The starting design was a 118-residue nanobody (VHH) modelled against a TfoX/Sxy family protein from Hyphomicrobiales.

Target sequence: MAVSKEFAECLREQFSVVPGSETRRMFGGVGVFRHGLMYALGTSGGRLAFKTDSETIPAFEAAHCEEWIHTRANGTTARMGYWYAPDYILDDPEAFEKWAFEAYVTAVRADSRKPAGKRKLK

Starting nanobody sequence: EVQLVESGGGLVQPGGSLRLSCAASDYTFSDYAYGWYRQAPGKGREFVAAIFTDDLTDYADSVKGRFTISRDNSKNTVYLQMNSLRAEDTAVYYCAANDGSKSDVAYWGQGTQVTVSS

Here is the predicted structure of the unmutated complex.
Amino acid sequence: MAVSKEFAECLREQFSVVPGSETRRMFGGVGVFRHGLMYALGTSGGRLAFKTDSETIPAFEAAHCEEWIHTRANGTTARMGYWYAPDYILDDPEAFEKWAFEAYVTAVRADSRKPAGKRKLK
Amino acid sequence: EVQLVESGGGLVQPGGSLRLSCAASDYTFSDYAYGWYRQAPGKGREFVAAIFTDDLTDYADSVKGRFTISRDNSKNTVYLQMNSLRAEDTAVYYCAANDGSKSDVAYWGQGTQVTVSS
């Protein structure tokens, strides 16, 4: 089942506050990219999640956000490295920009740890 | 021009398991997102699972907790581990790739049949 056209357009508009961002439909969801780095995903269920790491997770915890966890077929769990966005930012462009930009910076940190030939950024 | 070749389909009893493999021909395997779709007789093709370039995974509600997508970049291979199979899972399963183009799916495999029957 594909993400709704309305949700995809909403995300495109919301992420316009981070210049250079692109939304792309991907496998039933909407991937959000900047400079070739994915930093957010709109799920097929209509929820927005941001890429996180050890530097940003405390802010998500303080905002009482939900971590994206997958339960594998064998009953074990996997942490996806993404957390769902705080609900209030969808109506607050200034807050949205701050949360989205921090997720992009997180993607930049992940990219910088790759071998030089594998990095998207120079 | 990624070529995708699925394998591992077959006949299995309800409650059983199968692991599907999708071998990709492109040396830039780690730069693509991959997914599995399925098509049952008389139905449209439906999303099953995806694994993105940063290993984020997403699943259709009907398979959550039963199926696991994974990949092995050293073998250029994507897997779908299917547990607790049901008759409703009977379908041709297709591997799909997204290369960052505007298309939802840039490349499709030819499919592998999974049949769940007593």
């Amino acid at each position: 089942m594909a993400v709704s056209k309305e949700f995809a357009e909403c995300l495109r508009e919301q992420f316009s506050v981070v210049p250079g961002s692109e939304t792309r439909r991907m496998f039933g969801g909407v991937g959000v990219f900047r400079h070739g780095l994915m930093y957010a995903l709109g799920t097929s269920g209509g929820r927005l999640a941001f890429k996180t790491d050890s530097e940003t997770i405390p802010a998500f915890e303080a905002a009482h956000c939900e971590e994206w966890i997958h339960t594998r077929a064998n009953g074990t769990t996997a942490r996806m490295g993404y957390w769902y966005a705080p609900d209030y930012i969808l109506d607050d462009p200034e807050a949205f920009e701050k949360w989205a930009f921090e997720a992009y910076v997180t993607a930049v940190r992940a990219d910088s740890r790759k071998p030089a030939g594998k990095r998207k950024l120079k | 021009e990624v070529q995708l070749v699925e394998s591992g389909g077959g006949l299995v009893q309800p409650g059983g398991s199968l692991r599907l493999s999708c071998a990709a021909s492109d040396y830039t395997f780690s730069d693509y997102a991959y997914g599995w779709y399925r098509q049952a007789p008389g139905k449209g093709r439906e999303f099953v699972a995806a694994i993105f370039t940063d290993d984020l995974t997403d699943y259709a509600d009907s398979v959550k907790g039963r199926f696991t997508i994974s990949r092995d970049n050293s073998k250029n291979t994507v897997y779908l581990q299917m547990n607790s199979l049901r008759a409703e899972d009977t379908a041709v399963y297709y591997c799909a790739a997204n290369d960052g183009s505007k298309s939802d799916v840039a490349y499709w495999g030819q499919g592998t049949q999974v049949t769940v029957s007593s």

All structures and binding changes were computed predictions, not measurements. Numbering is sequential along each chain.

The nanobody closed around target Phe27, a loop residue contacted by binder Ala33 (CDR1), Tyr37 and Phe47 (framework), Ala50 and Phe52 (CDR2), and Asn98, Asp104 and Val105 (CDR3). CDR2 also lay against target Met26, Met38, Leu41, Lys51, Trp68, His70, Met80 and Tyr82, while CDR3 ran alongside target Arg24 to Met26. Each variant was made from the best design so far, termed the template.

## Alanine 50 to methionine

With the starting design as the baseline, alanine 50 to methionine lowered predicted affinity. Binder Ala50 had rested against target Phe27. The variant could not be placed reliably on the target, so its contacts are unknown, but the longer side chain may have crowded that ring. The template was unchanged.

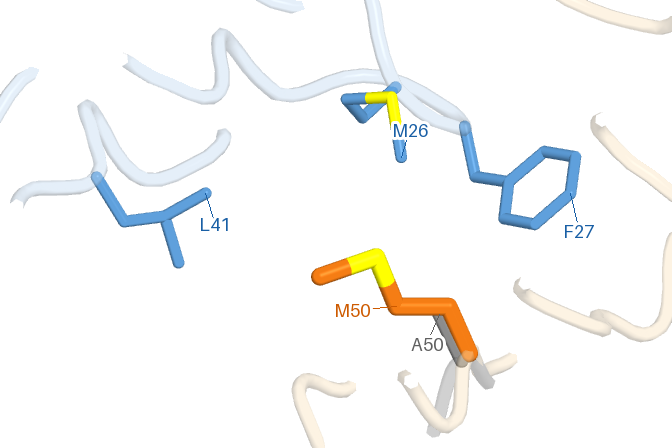
Binder alanine 50 to methionine is shown with the old side chain gray, the new one orange, and target Met26, Phe27 and Leu41 blue. Dashes in these pictures mark polar contacts in a single prediction; some don't hold up in repeat predictions, and the text doesn't count them.

## Substitutions at positions 52, 56 and 98

Incorporating phenylalanine 52 to tyrosine, leucine 56 to proline and asparagine 98 to glutamine boosted predicted affinity, and this variant became the template.

Binder Tyr52 still packed against target Met26, Met38 and Leu41, lost contact with Phe27, and gained a hydrogen bond to the Met26 backbone. Binder Pro56 kept target Trp68, Met80 and Tyr82 but no longer reached Leu41. Binder Gln98 remained against target Met26 and Phe27 and added a hydrogen bond to the Arg25 backbone. Elsewhere, binder Asp58 gained packing and a hydrogen bond with target Ser44, while binder Asp104 lost its bond to the target Phe27 backbone.

Tyrosine's hydroxyl and glutamine's extra reach plausibly helped satisfy the target backbone, and proline may have stiffened CDR2. Because the substitutions came together, none can be credited alone.

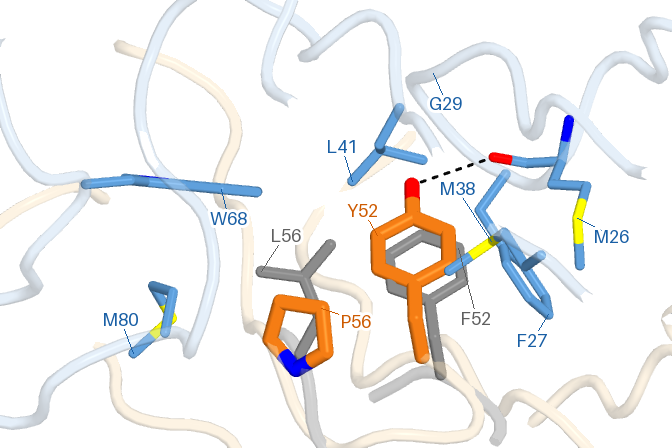
Binder phenylalanine 52 to tyrosine and leucine 56 to proline are shown with target Met26, Phe27, Met38, Leu41, Trp68 and Met80.

## Aspartate 54 to tryptophan

Aspartate 54 to tryptophan severely impaired modelled binding and was not kept. Binder Asp54 had formed a salt bridge with target Lys51 and both packed against and hydrogen-bonded to target Tyr82. No dependable arrangement emerged for the variant. The large indole may simply not have fitted beside these residues.

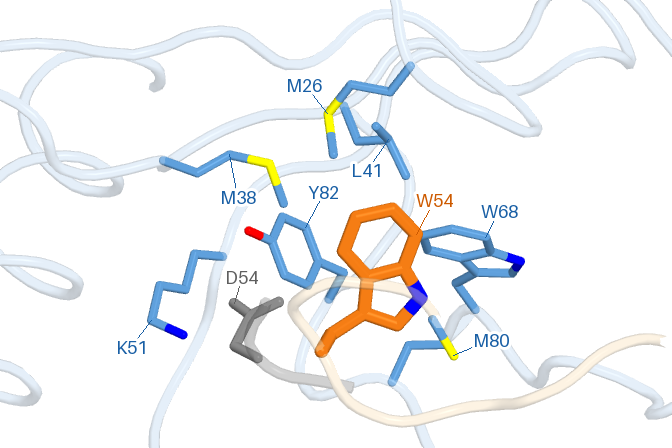
Binder aspartate 54 to tryptophan is shown with target residues including Met38, Lys51 and Tyr82.

## Glycine 35 to phenylalanine

In the glycine 35 to phenylalanine variant, predicted recognition of the target was far poorer than in the template, which was retained. Binder Gly35, in CDR1, had only grazed target Phe27, and the variant's position on the target was uncertain. Having no side chain, glycine probably left room for the target's ring, space that a second ring would fill.

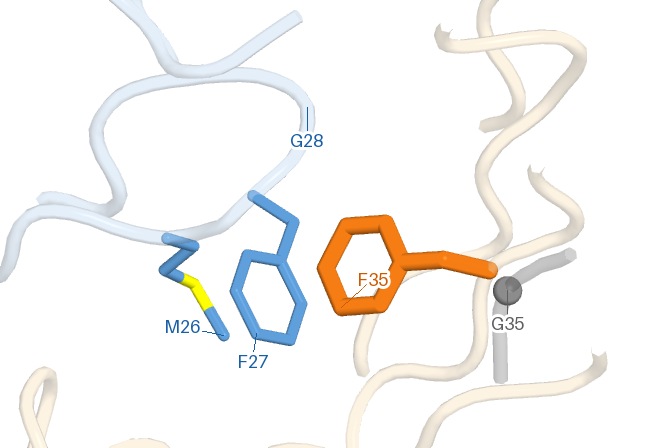
Binder glycine 35 to phenylalanine is shown with target Met26, Phe27 and Gly28.

## Aspartate 55 to serine

Relative to the template, aspartate 55 to serine made the predicted interaction stronger, and it was carried forward. Neither residue at this CDR2 position touched the target consistently. Elsewhere, binder Ser101 gained packing against target Phe33 and Gly36, and binder Asp58 stopped packing against target Ser44. Removing a charge next to binder Asp54 may have relaxed the loop, but direct contacts did not explain the gain.

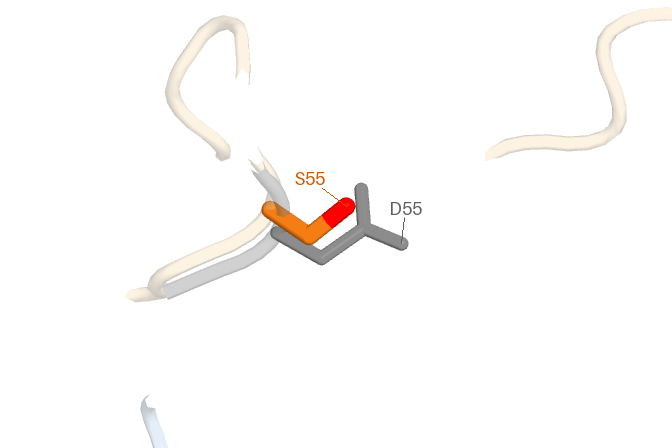
Binder aspartate 55 to serine is shown, with no target residue near enough to draw.

## Alanine 33 to serine

Predicted binding after alanine 33 to serine was far worse than that of the template, so alanine stayed. Both residues packed against target Phe27, and binder Tyr52 even regained contact with that ring. The contacts alone therefore did not account for the loss. A likely cost was burying a polar hydroxyl in a nonpolar pocket.

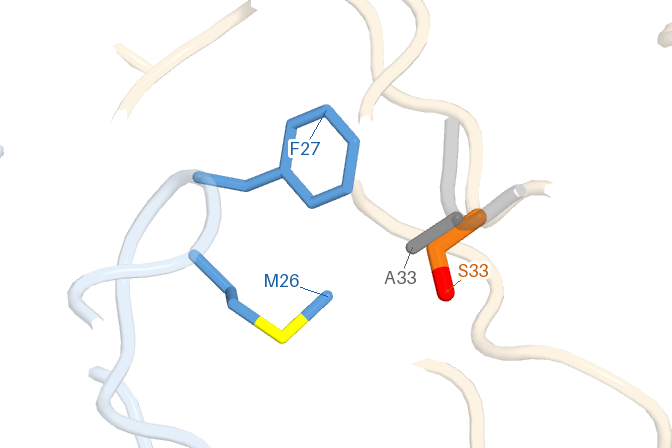
Binder alanine 33 to serine is shown with target Met26 and Phe27.

## Valine 105 to lysine

With the template as the baseline, valine 105 to lysine raised computed affinity and was adopted. Binder Val105 had touched target Phe27 in the starting design but by now had no persistent target contact, and lysine made none either. The backbone of binder Thr57 gained a hydrogen bond to target His70. The benefit may have been indirect, and its cause was unclear.

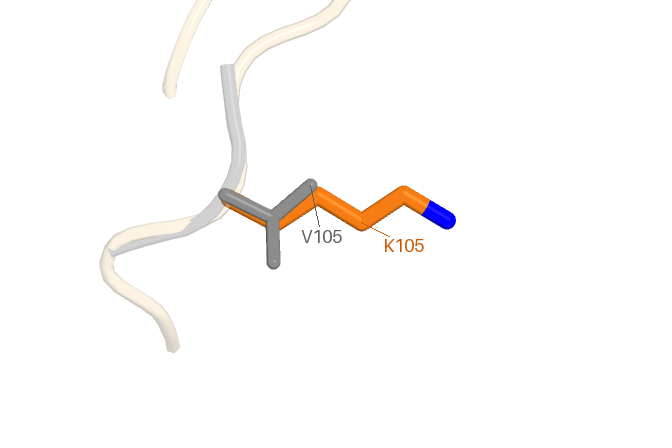
Binder valine 105 to lysine is shown, with no target residue within drawing range.

## Aspartate 54 to glycine

Incorporating aspartate 54 to glycine did not appreciably alter predicted affinity, and the template kept aspartate. Glycine only brushed target Lys51, giving up the salt bridge and both interactions with target Tyr82. These apparently contributed little net benefit, perhaps because polar groups must shed water to pair. The earlier tryptophan result thus more probably reflected bulk than lost charge.

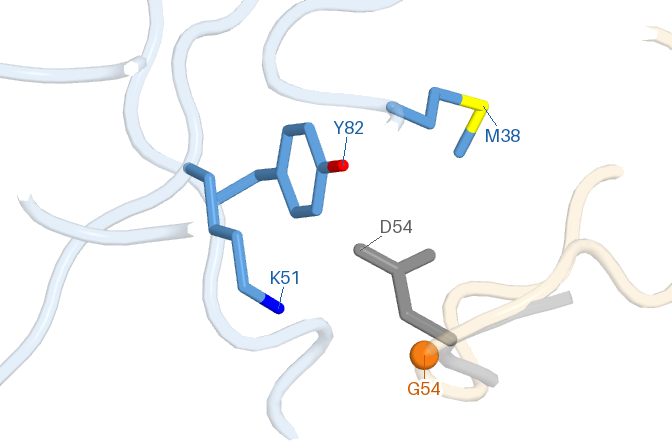
Binder aspartate 54 to glycine is shown with target Met38, Lys51 and Tyr82.

## Serine 101 to glutamate

Serine 101 to glutamate impaired predicted binding and was set aside. Binder Ser101, in CDR3, had lain against target Phe33 and Gly36. Glutamate kept the Gly36 contact and formed a salt bridge with target Lys120, but lost Phe33. An ion pair with a flexible lysine near the chain's end may have been poor compensation for close packing on an aromatic ring.

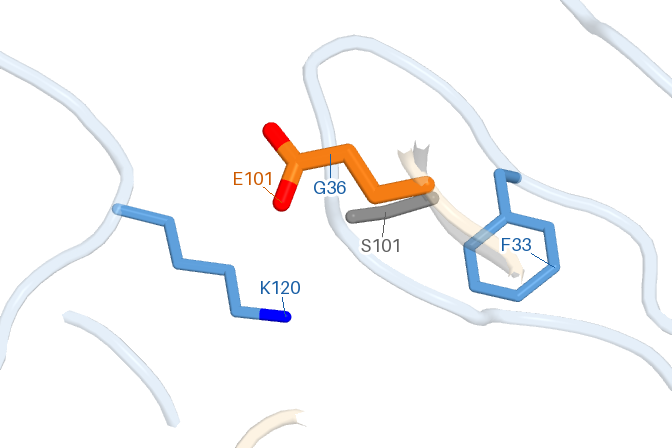
Binder serine 101 to glutamate is shown with target Phe33, Gly36 and Lys120.

## Glycine 100 to proline

In the glycine 100 to proline variant, modelled recognition was much poorer than in the template, which stood. The backbone hydrogen bond to target Arg24 persisted, and binder Asp31 gained a salt bridge with target Lys120. However, binder Ala50 lost target Phe27, binder Tyr52 lost its bond to the target Met26 backbone, and binder Ser101 lost target Gly36. Proline's restricted backbone probably reshaped CDR3 and shifted the wider interface.

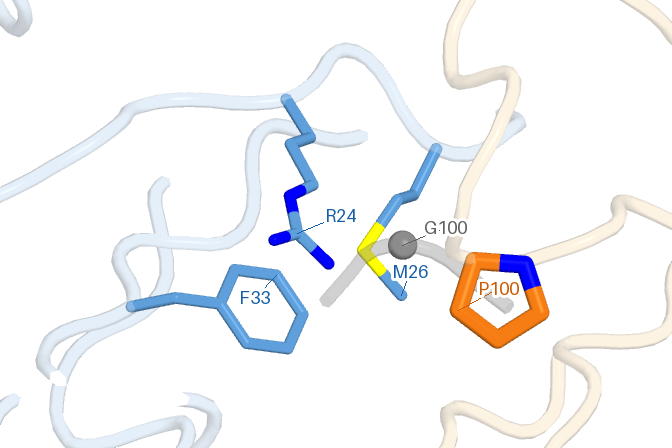
Binder glycine 100 to proline is shown with target Arg24, Met26 and Phe33.

## Aspartate 31 to glutamate

Relative to the template, aspartate 31 to glutamate made the predicted interaction neither clearly stronger nor weaker, and it was not adopted. Binder Asp31 had made only marginal contact with target Lys120, and the longer acid found no lasting partner. This CDR1 position appeared to be peripheral.

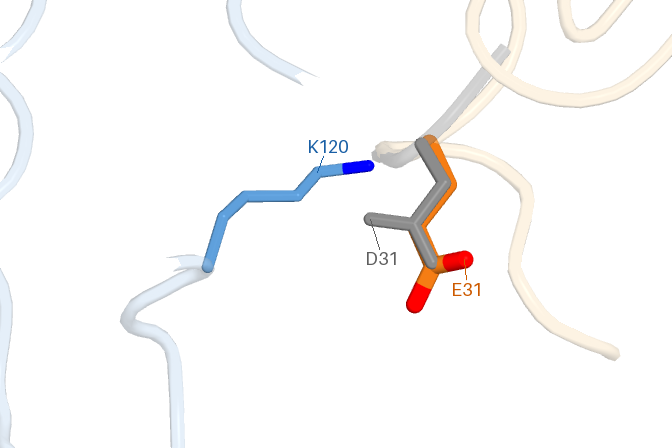
Binder aspartate 31 to glutamate is shown with target Lys120.

## Tyrosine 52 to glutamate

Computed binding after tyrosine 52 to glutamate was far worse than that of the template, so tyrosine remained. Binder Tyr52 had covered target Met26, Met38 and Leu41 while hydrogen-bonding to the Met26 backbone. The variant yielded no trustworthy complex. A charged carboxylate was presumably a poor replacement for an aromatic ring on this hydrophobic patch.

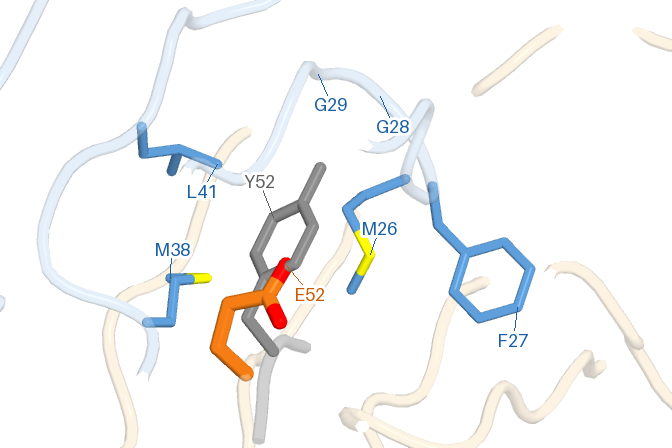
Binder tyrosine 52 to glutamate is shown with target residues including Met26, Phe27, Met38 and Leu41.

## Tyrosine 34 to glutamine

Tyrosine 34 to glutamine kept predicted affinity near the template's baseline and was not carried forward. Both residues made only glancing contact with target Phe27. Binder Asp58 regained packing against target Ser44, while binder Gln98 lost its packing against target Phe27. Unlike its two neighbours in the binder, position 34 probably faced away from the pocket.

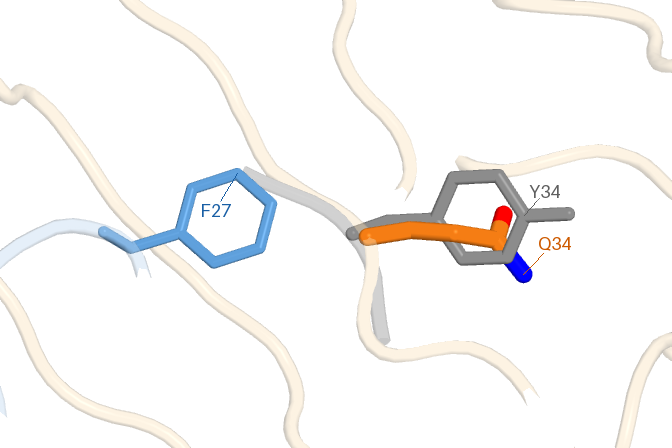
Binder tyrosine 34 to glutamine is shown with target Phe27.

## Glycine 100 to tyrosine

Incorporating glycine 100 to tyrosine sharply reduced predicted affinity, and glycine was retained. Tyrosine preserved the backbone bond to target Arg24 and added packing against target Met26 and Phe33. Meanwhile, binder Ser101 lost target Phe33, and hydrogen bonds disappeared between binder Tyr37 and the target Phe27 backbone and between binder Thr57 and target His70. Together with the proline result, this suggested that glycine's small size and flexibility let the rest of the nanobody seat closely.

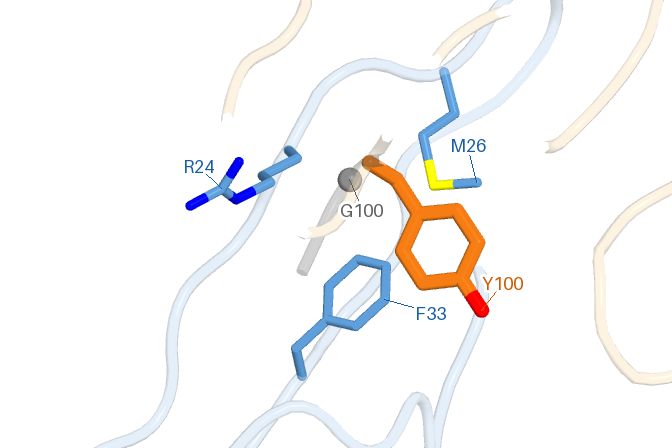
Binder glycine 100 to tyrosine is shown with target Arg24, Met26 and Phe33.

## Aspartate 58 to tyrosine

Aspartate 58 to tyrosine greatly impaired modelled binding, leaving the template unchanged. Binder Asp58 had hydrogen-bonded to both the backbone and side chain of target Ser44 and packed against Trp68. Tyrosine kept the latter two interactions and reached target Gly28 and Thr43, but lost the backbone bond.

Although the binder Ser101 backbone gained a bond to target Arg24, binder Tyr37 lost its bond to the target Phe27 backbone, and binder Phe47 and Tyr52 parted from target Ser44 and Met38, respectively. The larger ring may have wedged neighbouring surfaces apart.

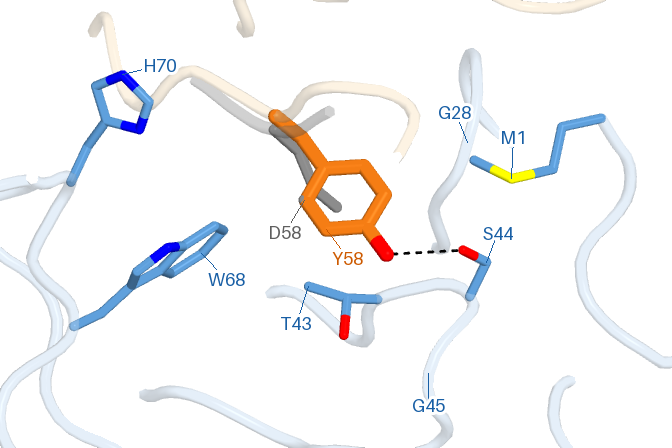
Binder aspartate 58 to tyrosine is shown with target residues including Gly28, Thr43, Ser44 and Trp68.

## Glutamine 98 to tyrosine

In the glutamine 98 to tyrosine variant, predicted recognition was far poorer than in the template, and the substitution was dropped. Tyrosine still packed against target Met26 and Phe27 but lacked glutamine's hydrogen bond to the target Arg25 backbone. The site seemed to suit a slender amide long enough to make that bond, which the original asparagine had also lacked.

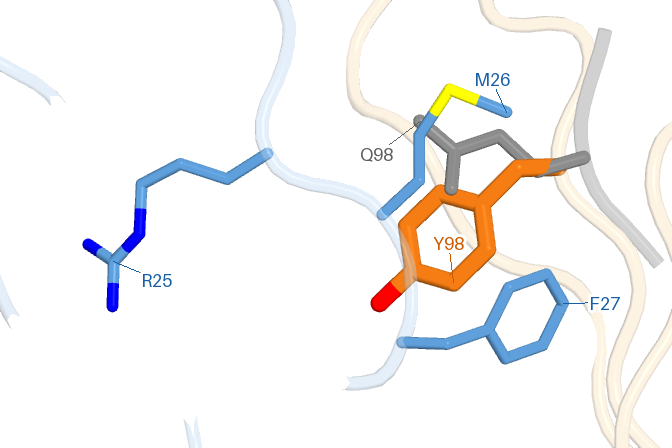
Binder glutamine 98 to tyrosine is shown with target Arg25, Met26 and Phe27.

## Final design and target preferences

The best design combined phenylalanine 52 to tyrosine, aspartate 55 to serine, leucine 56 to proline, asparagine 98 to glutamine and valine 105 to lysine. Its predicted binding was far better than that of the starting design, and its interface was modelled with confidence.

Final nanobody sequence: EVQLVESGGGLVQPGGSLRLSCAASDYTFSDYAYGWYRQAPGKGREFVAAIYTDSPTDYADSVKGRFTISRDNSKNTVYLQMNSLRAEDTAVYYCAAQDGSKSDKAYWGQGTQVTVSS

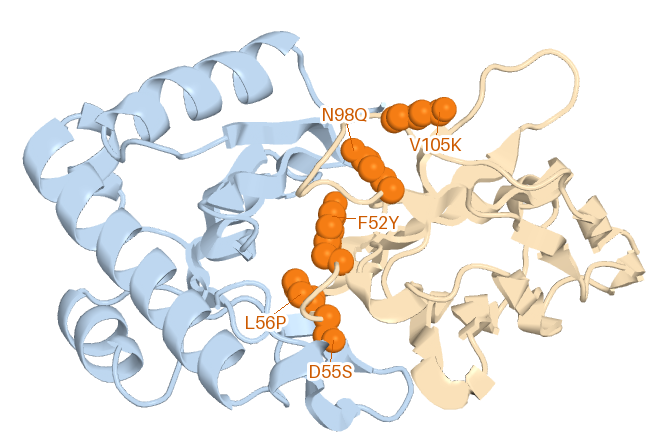
The final complex is shown with the target pale blue, the binder pale orange, and side chains differing from the start as orange spheres.

The predictions favored an uncrowded, largely nonpolar pocket for target Phe27, built from small binder residues (Ala33, Gly35, Ala50 and Ala96) and aromatic ones (Tyr37 and Phe47). Beside it, they favored binder Tyr52 over target Met26, Met38 and Leu41, binder Pro56 against target Trp68, Met80 and Tyr82, and binder Gln98 bonded to the target Arg25 backbone, although these three were gained only as a set. Compact binder residues suited the rim, with Asp58 at target Ser44, Gly100 at target Arg24, and Ser101 at target Phe33 and Gly36. Away from direct contact, serine at binder position 55 and lysine at 105 were preferred, while positions 31 and 34 tolerated the changes tried.

The predictions disfavored added bulk at binder positions 35, 50, 54 and 58, an aromatic ring at 98, a hydroxyl at 33, glutamate at 52 or 101, and proline or tyrosine at 100. Overall, they favored preserving the fit around target Phe27 and the hydrogen bonds to the target backbone over adding salt bridges or larger side chains.